Target, a LytTR family transcriptional regulator from Bacteroidales (possibly a single domain of it): MSEILRPEFPLGSVTYRHVRDGIFIRQDDYYRKCLYTDLLWVEASGSYSDIHLRDRSRIVVALRIGVMGRYLPASHFVRIHRSYVVSLFDIDTFVGNMLRIGDKWFPIGRLYRPGVLALLNILNYVCRSPEDGG

Starting nanobody: QVQLQESGGGLVQAGGSLRLSCAGSGRISDFPLVAWFRQAPGKEREFVSSIILEDGDPVYRDSVKGRFTIARDNAANAVYLQMNSLKPEDTAVYYCAAVGRTDGRLYWGQGTQVTVSS

Predicted structure:
């Protein structure tokens, strides 16, 4: 992974930043880069976390989901349930206390729901409701 | 595969009550989440209520909050929707939906008619 500041952003003119597009995960005897854009959700599995990728592959990590979630940028990922951390960019549907990524629906736990709803950019179009105008 | 069946619909006067039940061909407890939706004639299907079965956490559409209760019936292997203080605006076909534990897909029942007369 490279965190090189581009020439058009010299250090003297802007706050120094690291561009990070993924996380390196140990695979046997090497570290493999997993792009955040490929990471759809993390599922708790006891003391392990299952990372589910866009290509339908799965990476098992020996970290509890709470610890695993701290390695993921909060701008891209959110804890929605004691068992799930999901990609904010891949949520395509939300209703009630559930959300969908691809064909899979996920529960939004009670303790997590206020934080999740605060992150969703919901268009609050207000007009005469069917109950009012109906 | 997964089969859901609603029951308990019918005709009731405004202010009355009905209890809807949703039972599956398998165990309803095998679903992480069960929801009720409704569709009135000529309108889009809309969310009514949902419950996360493992902790009994319900959510309600604002217009039914305080009047409807969703809960698990442990003895009957079902989820129910208790509908009190019914209004003519609650008239619709009510659908049960459940999230499959293995595939995460949303499965739908056939629907049950609720008619509230003024």
């Amino acid at each position: 992974m490279s965190e090189i500041l581009r020439p058009e952003f010299p250090l003297g003119s802007v706050t120094y930043r690291h561009v990070r597009d993924g996380i390196f995960i140990r695979q046997d005897d090497y570290y493999r880069k997993c792009l955040y854009t490929d990471l759809l959700w993390v599922e708790a599995s006891g003391s392990y976390s299952d990372i589910h990728l866009r290509d339908r592959s799965r990476i098992v990590v020996a970290l509890r989901i709470g610890v695993m979630g701290r390695y993921l940028p909060a701008s891209h990922f959110v804890r929605i349930h004691r068992s799930y951390v999901v990609s904010l960019f891949d949520i395509d549907t939300f209703v009630g206390n559930m959300l969908r990524i691809g064909d899979k629906w996920f529960p939004i736990g009670r303790l997590y729901r206020p934080g999740v709803l605060a992150l969703l950019n919901i268009l609050n179009y207000v007009c005469r409701s069917p109950e009012d105008g109906g | 595969q997964v089969q859901l069946q609603e029951s308990g619909g019918g005709l009731v006067q405004a202010g009355g009550s009905l209890r809807l039940s949703c039972a599956g061909s398998g165990r309803i407890s095998d679903f992480p989440l069960v929801a009720w939706f409704r569709q009135a004639p000529g309108k889009e299907r809309e969310f009514v209520s949902s419950i996360i079965l493992e902790d009994g956490d319900p959510v309600y559409r604002d217009s039914v909050k305080g009047r409807f209760t969703i809960a698990r019936d442990n003895a009957a292997n079902a989820v129910y929707l208790q509908m009190n203080s019914l209004k003519p605006e609650d008239t619709a076909v009510y659908y049960c939906a459940a999230v499959g534990r293995t595939d995460g897909r949303l499965y739908w029942g056939q629907g049950t008619q609720v008619t509230v007369s003024s």

The site centred on the target's strand residues V95, M98, W105 and P107 and loop residues G96 and N97, flanked by H81, R82 and the helical R110 and R113. The nanobody met it with all three CDRs and framework residues including F37 and F47. Residues are numbered sequentially along each chain, without an antibody scheme, and all mutations were in the binder. Every structure and outcome here was computed, and none was measured.

The binder bearing L33Q+L106Y was predicted to stick to the target far worse than the starting design, and it had no reliable pose. L33 in CDR1 had rested against target N97, M98 and P107, and L106 in CDR3 against target W105. A polar amide or a bulky phenol may have suited these largely nonpolar surfaces poorly.

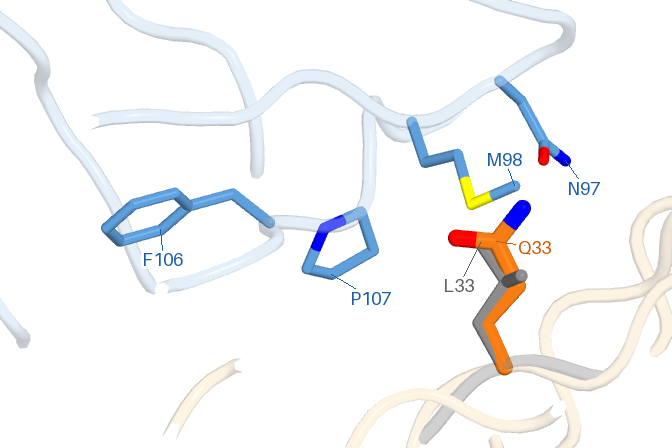
L33Q overlaid on the earlier pose near target N97, M98 and P107, with the old side chain gray, the new one orange and target residues blue. Throughout, dashed lines are the polar contacts of just the one model drawn; the discussion ignores those that don't recur across predictions.

In silico, the affinity of P32Y+G104N improved over the running best, still the starting design. In CDR1, P32 had made no stable contact, whereas Y32 lay against target P107. In CDR3, N104 kept the glycine's backbone hydrogen bond with target W105, added hydrogen bonds to that backbone and to target Y84, and packed against target K104 and F106. Both side chains plausibly filled unused space, and the pair was carried forward.

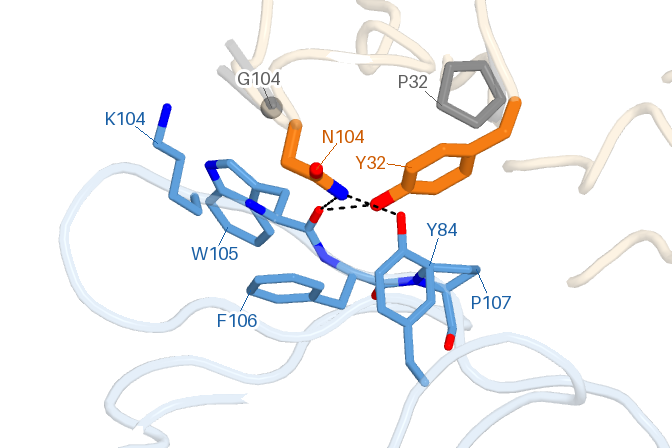
G104N and P32Y with target Y84, K104, W105, F106 and P107.

The binder with S50W+E54G was expected to bind far less avidly than the running best and could not be placed with confidence. In CDR2, S50 had hydrogen-bonded to target N97, while E54 had formed a hydrogen bond with target H81 and a salt bridge with R82. Tryptophan may have been too large for the serine's space, and glycine removed the carboxylate altogether.

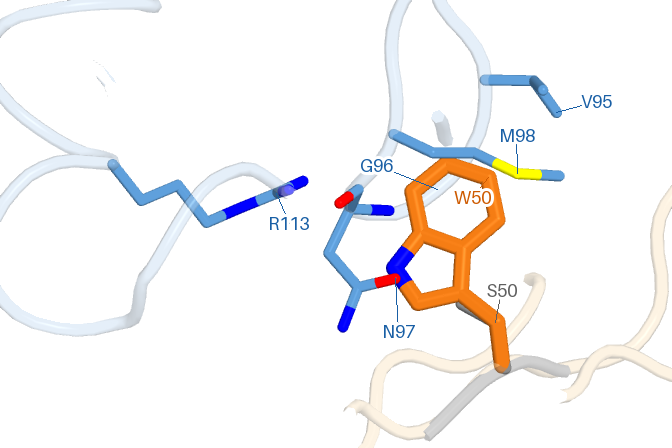
S50W overlaid on the earlier pose near target G96, N97 and M98.

Predicted affinity was severely compromised for I52Y+V59T, and the pose shifted. In CDR2, I52 had packed against target N97 and P107, but Y52 met G109 instead. T59 exchanged the valine's packing on target G96 and N97 for a hydrogen bond to N97. Binder E54 lost its bond to target H81, and binder N104 its contact with F106, so accommodating the larger ring may have disturbed distant contacts.

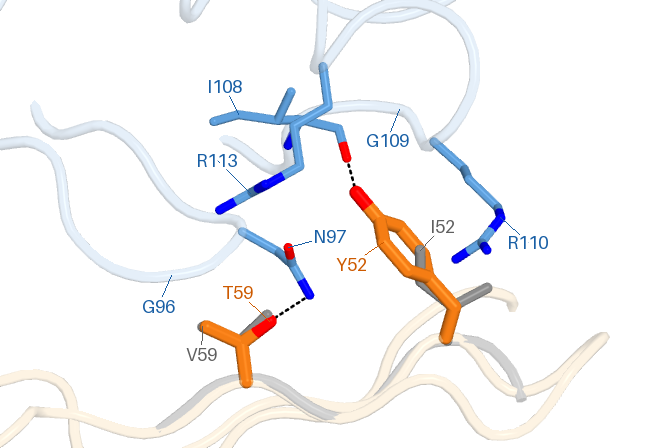
I52Y and V59T near target N97 and G109, with the old binder overlaid on the new pose.

The binder bearing V59Y+R105Y was modelled as sticking far worse than the running best, with no credible pose. Replacing R105 in CDR3 removed a positive charge close to target K104, which might have been expected to help. However, V59 had sat against the target's G96–N97 loop, where a tyrosine may not have fitted.

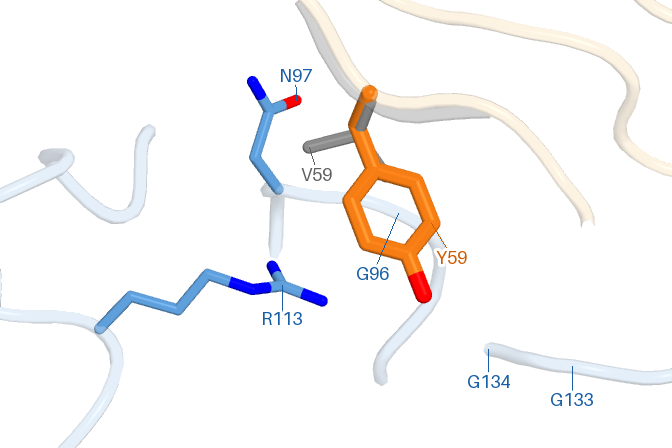
V59Y overlaid on the earlier pose near target G96, N97 and R113.

The computed affinity of D57T+N104R declined sharply relative to the running best, and no dependable pose emerged. Threonine could not reproduce the salt bridge from D57 in CDR2 to target R110. Arginine replaced the compact amide that had bonded to target Y84 and W105, and probably brought a long, positive side chain near target K104.

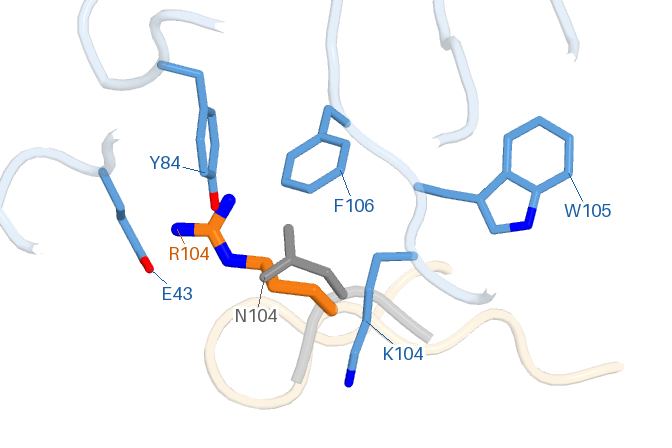
N104R overlaid on the earlier pose near target Y84, K104, W105 and F106.

The binder with L33I+V59I was predicted to bind about as avidly as the running best and was not kept. I33 touched target M98 and P107, where leucine had touched N97 and M98. I59 retained target G96 and N97 and also reached R113. Both positions appeared to tolerate a similar aliphatic side chain.

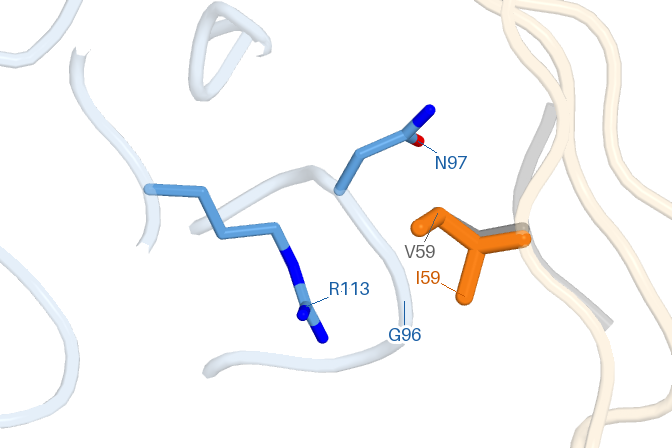
V59I with target G96, N97 and R113.

For L33K+D57N, predicted affinity was heavily compromised, and the binder adopted a different pose. K33 left target N97 and M98, hydrogen-bonding instead to the backbone of L117 and L120 and touching A118. N57 had no persistent contact, whereas the aspartate had engaged target N97 and R110. Placing a charge against M98 while removing the salt bridge may have made the original site untenable.

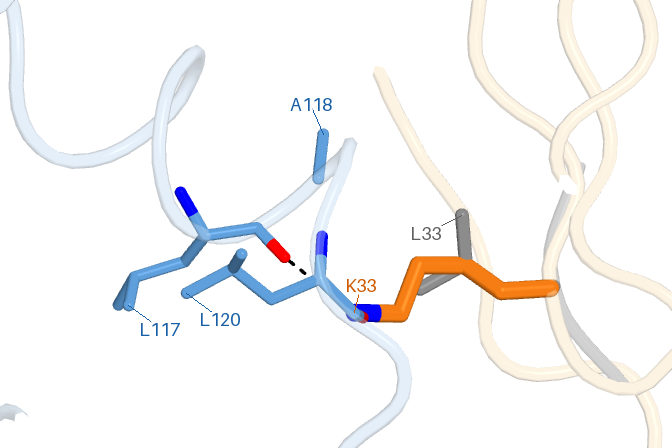
L33K near target L117, A118 and L120, with the old binder overlaid on the new pose.

The binder bearing L33S+N104D was expected to stick far worse than the running best, and its placement was uncertain. Serine removed most of the side chain that had covered target N97 and M98. Aspartate resembles asparagine in shape but lacks its side-chain hydrogen-bond donor, which had probably served the backbone of target W105.

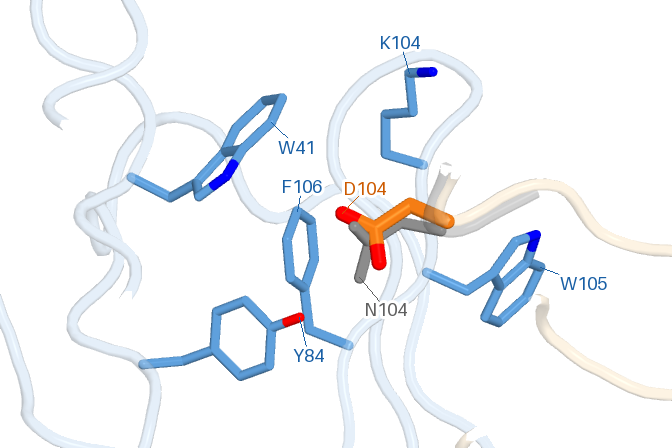
N104D overlaid on the earlier pose near target Y84, K104, W105 and F106.

In silico, the affinity of L33F+S50T fell far below that of the running best, without a convincing pose. Both original residues had contacted target N97, L33 by packing and S50 by a hydrogen bond. Phenylalanine preserved the nonpolar character and threonine the hydroxyl, so added bulk was a plausible cause.

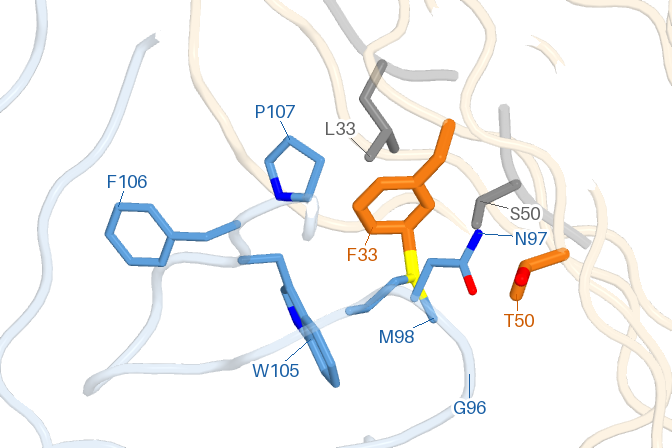
L33F and S50T with target N97, M98 and P107.

The binder with L33S+D55Y was predicted to bind less avidly than the running best. S33 only grazed target M98, and binder F37 lost its contact with that methionine. In CDR2, D55 had brushed target R110, and Y55 was similarly marginal at R82. A new salt bridge between binder R105 and target D103 apparently did not offset the weaker packing. The milder decline here suggested that N104D had contributed to the earlier loss with L33S.

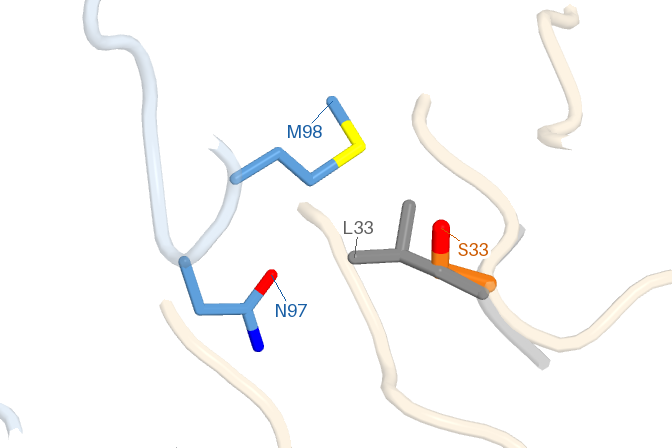
L33S with target N97 and M98.

Modelled affinity was compromised for V59T+N104F. T59 packed against target G96 and N97 as valine had. F104 contacted target Y84, K104 and F106 and kept the backbone bond with W105, but could not make the asparagine's side-chain hydrogen bonds. Binder E54 also lost its bond to target H81. The decline was smaller than with I52Y+V59T, hinting that Y52 had been costly there.

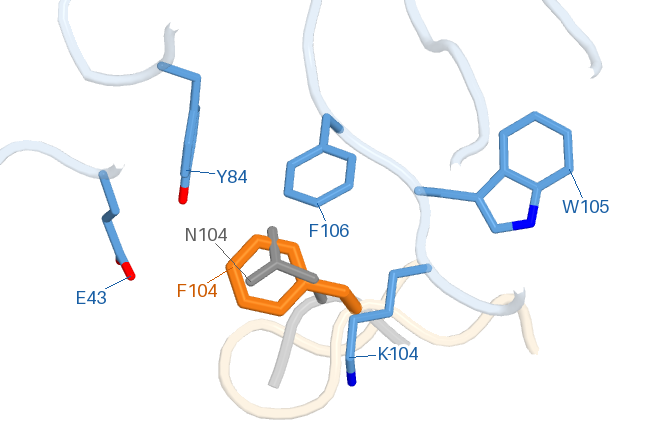
N104F with target Y84, K104, W105 and F106.

The binder bearing D57T+D103K was predicted to stick about as well as the running best and was set aside. T57 lost the salt bridge to target R110 but still packed against it and kept the backbone bond to N97. At binder position 103 in CDR3, the backbone bond to target K104 survived the charge reversal. The salt bridge thus seemed dispensable, pointing to N104R as the likelier liability in D57T+N104R.

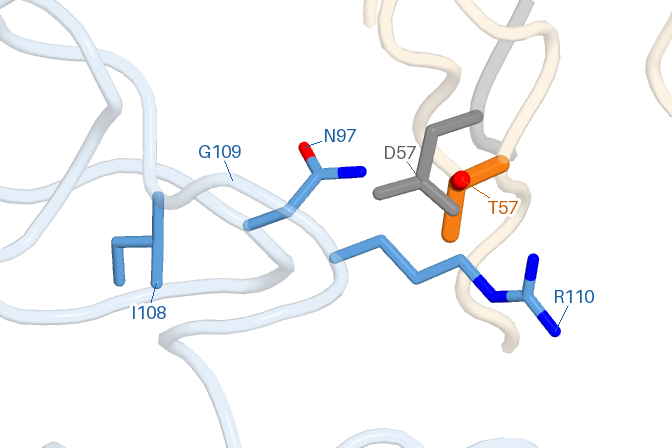
D57T with target N97, G109 and R110.

In silico, the affinity of V99I+R105L improved over the running best. In CDR3, V99 had contacted target W105, and the larger I99 reached M98 as well. L105 packed against target D103 and removed the positive charge near target K104. Fuller nonpolar packing and less repulsion may both have helped, although binder E54 lost its bond to target H81. This mutant became the running best.

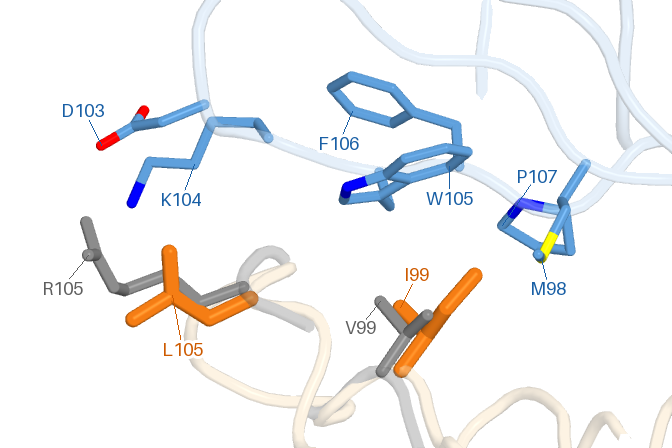
V99I and R105L with target M98, D103, K104 and W105.

The binder with S50T+L106V was expected to bind far less avidly than the running best and yielded no trustworthy pose. Threonine added a methyl group beside the hydrogen bond to target N97, and valine shortened the side chain that had lain against target W105. S50T had now featured in separate large losses, consistent with tight space there, though its partners could also have been responsible.

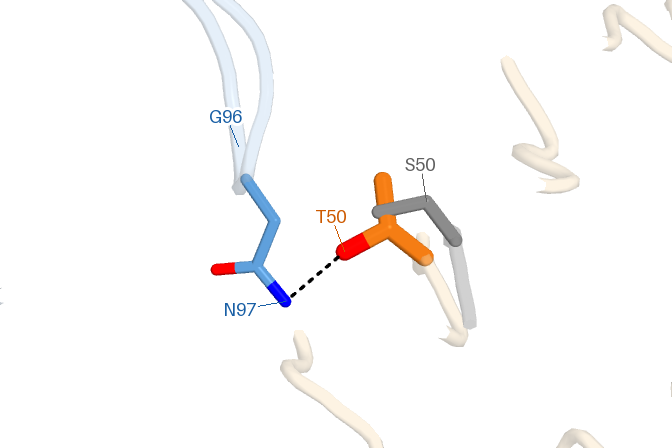
S50T overlaid on the earlier pose near target G96 and N97.

Predicted affinity was improved for I28L+I52L, which was carried forward. Position 28 in CDR1 had no stable target contact with either residue. L52 packed against target G109 instead of N97 and P107, and binder E54 regained its hydrogen bond to target H81 and packed against it. However, binder L33, F37 and D57 lost contacts with target P107, V95 and N97, respectively, so the contacts did not clearly explain the gain.

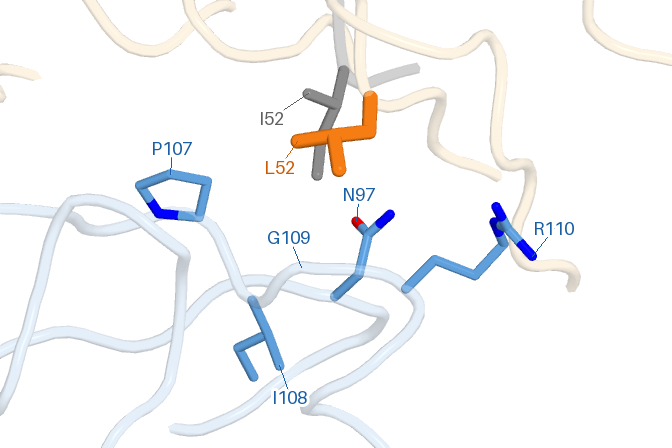
I52L with target N97, P107 and G109.

The binder bearing Y32L+L52I was modelled as sticking about as well as the running best and was not adopted. L32 kept the tyrosine's packing against target Y84 and P107 without its hydrogen bond to Y84, and I52 moved from target G109 back to P107. Packing therefore seemed to matter more than the hydroxyl at position 32.

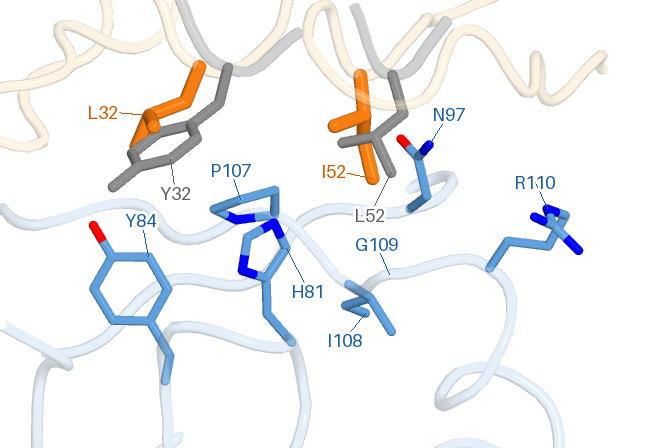
L52I and Y32L with target Y84, P107 and G109.

The best design overall carried I28L+P32Y+I52L+V99I+G104N+R105L. It had a confidently modelled interface and was predicted to bind far better than the starting nanobody.

Final sequence: QVQLQESGGGLVQAGGSLRLSCAGSGRLSDFYLVAWFRQAPGKEREFVSSILLEDGDPVYRDSVKGRFTIARDNAANAVYLQMNSLKPEDTAVYYCAAIGRTDNLLYWGQGTQVTVSS

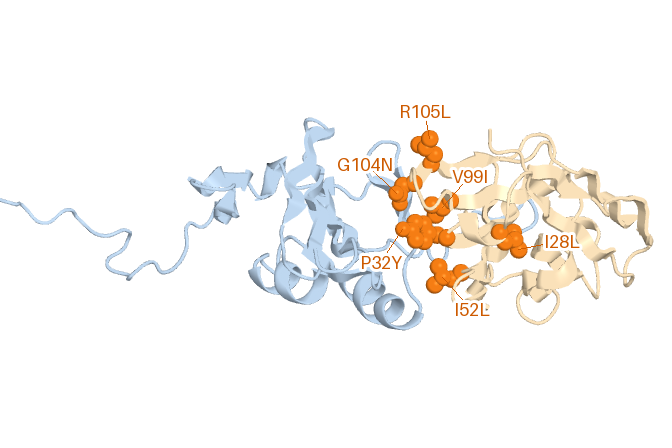
The final complex, with the target pale blue, the binder pale orange and side chains differing from the start as orange spheres.

Because mutations came in pairs, individual preferences remained inferences. The predictions favored nonpolar cover of target M98 and W105, supplied by leucine or isoleucine at binder position 33, isoleucine at 99 and leucine at 106, with framework F37 and F47 over target M98, V95 and G96. They favored tyrosine or leucine at binder 32 against target Y84 and P107, asparagine at 104 to hydrogen-bond with target Y84 and the W105 backbone, and an uncharged leucine at 105 near target K104. In CDR2, they favored serine at 50 for target N97, leucine or isoleucine at 52, glutamate at 54 near target H81, and valine or isoleucine at 59. The salt bridge from binder 57 to target R110 appeared optional. The predictions disfavored mutants with polar, charged or aromatic residues at binder 33, larger residues at 50, tyrosine at 52 or 59, charged or aromatic residues at 104, and tyrosine or valine at 106.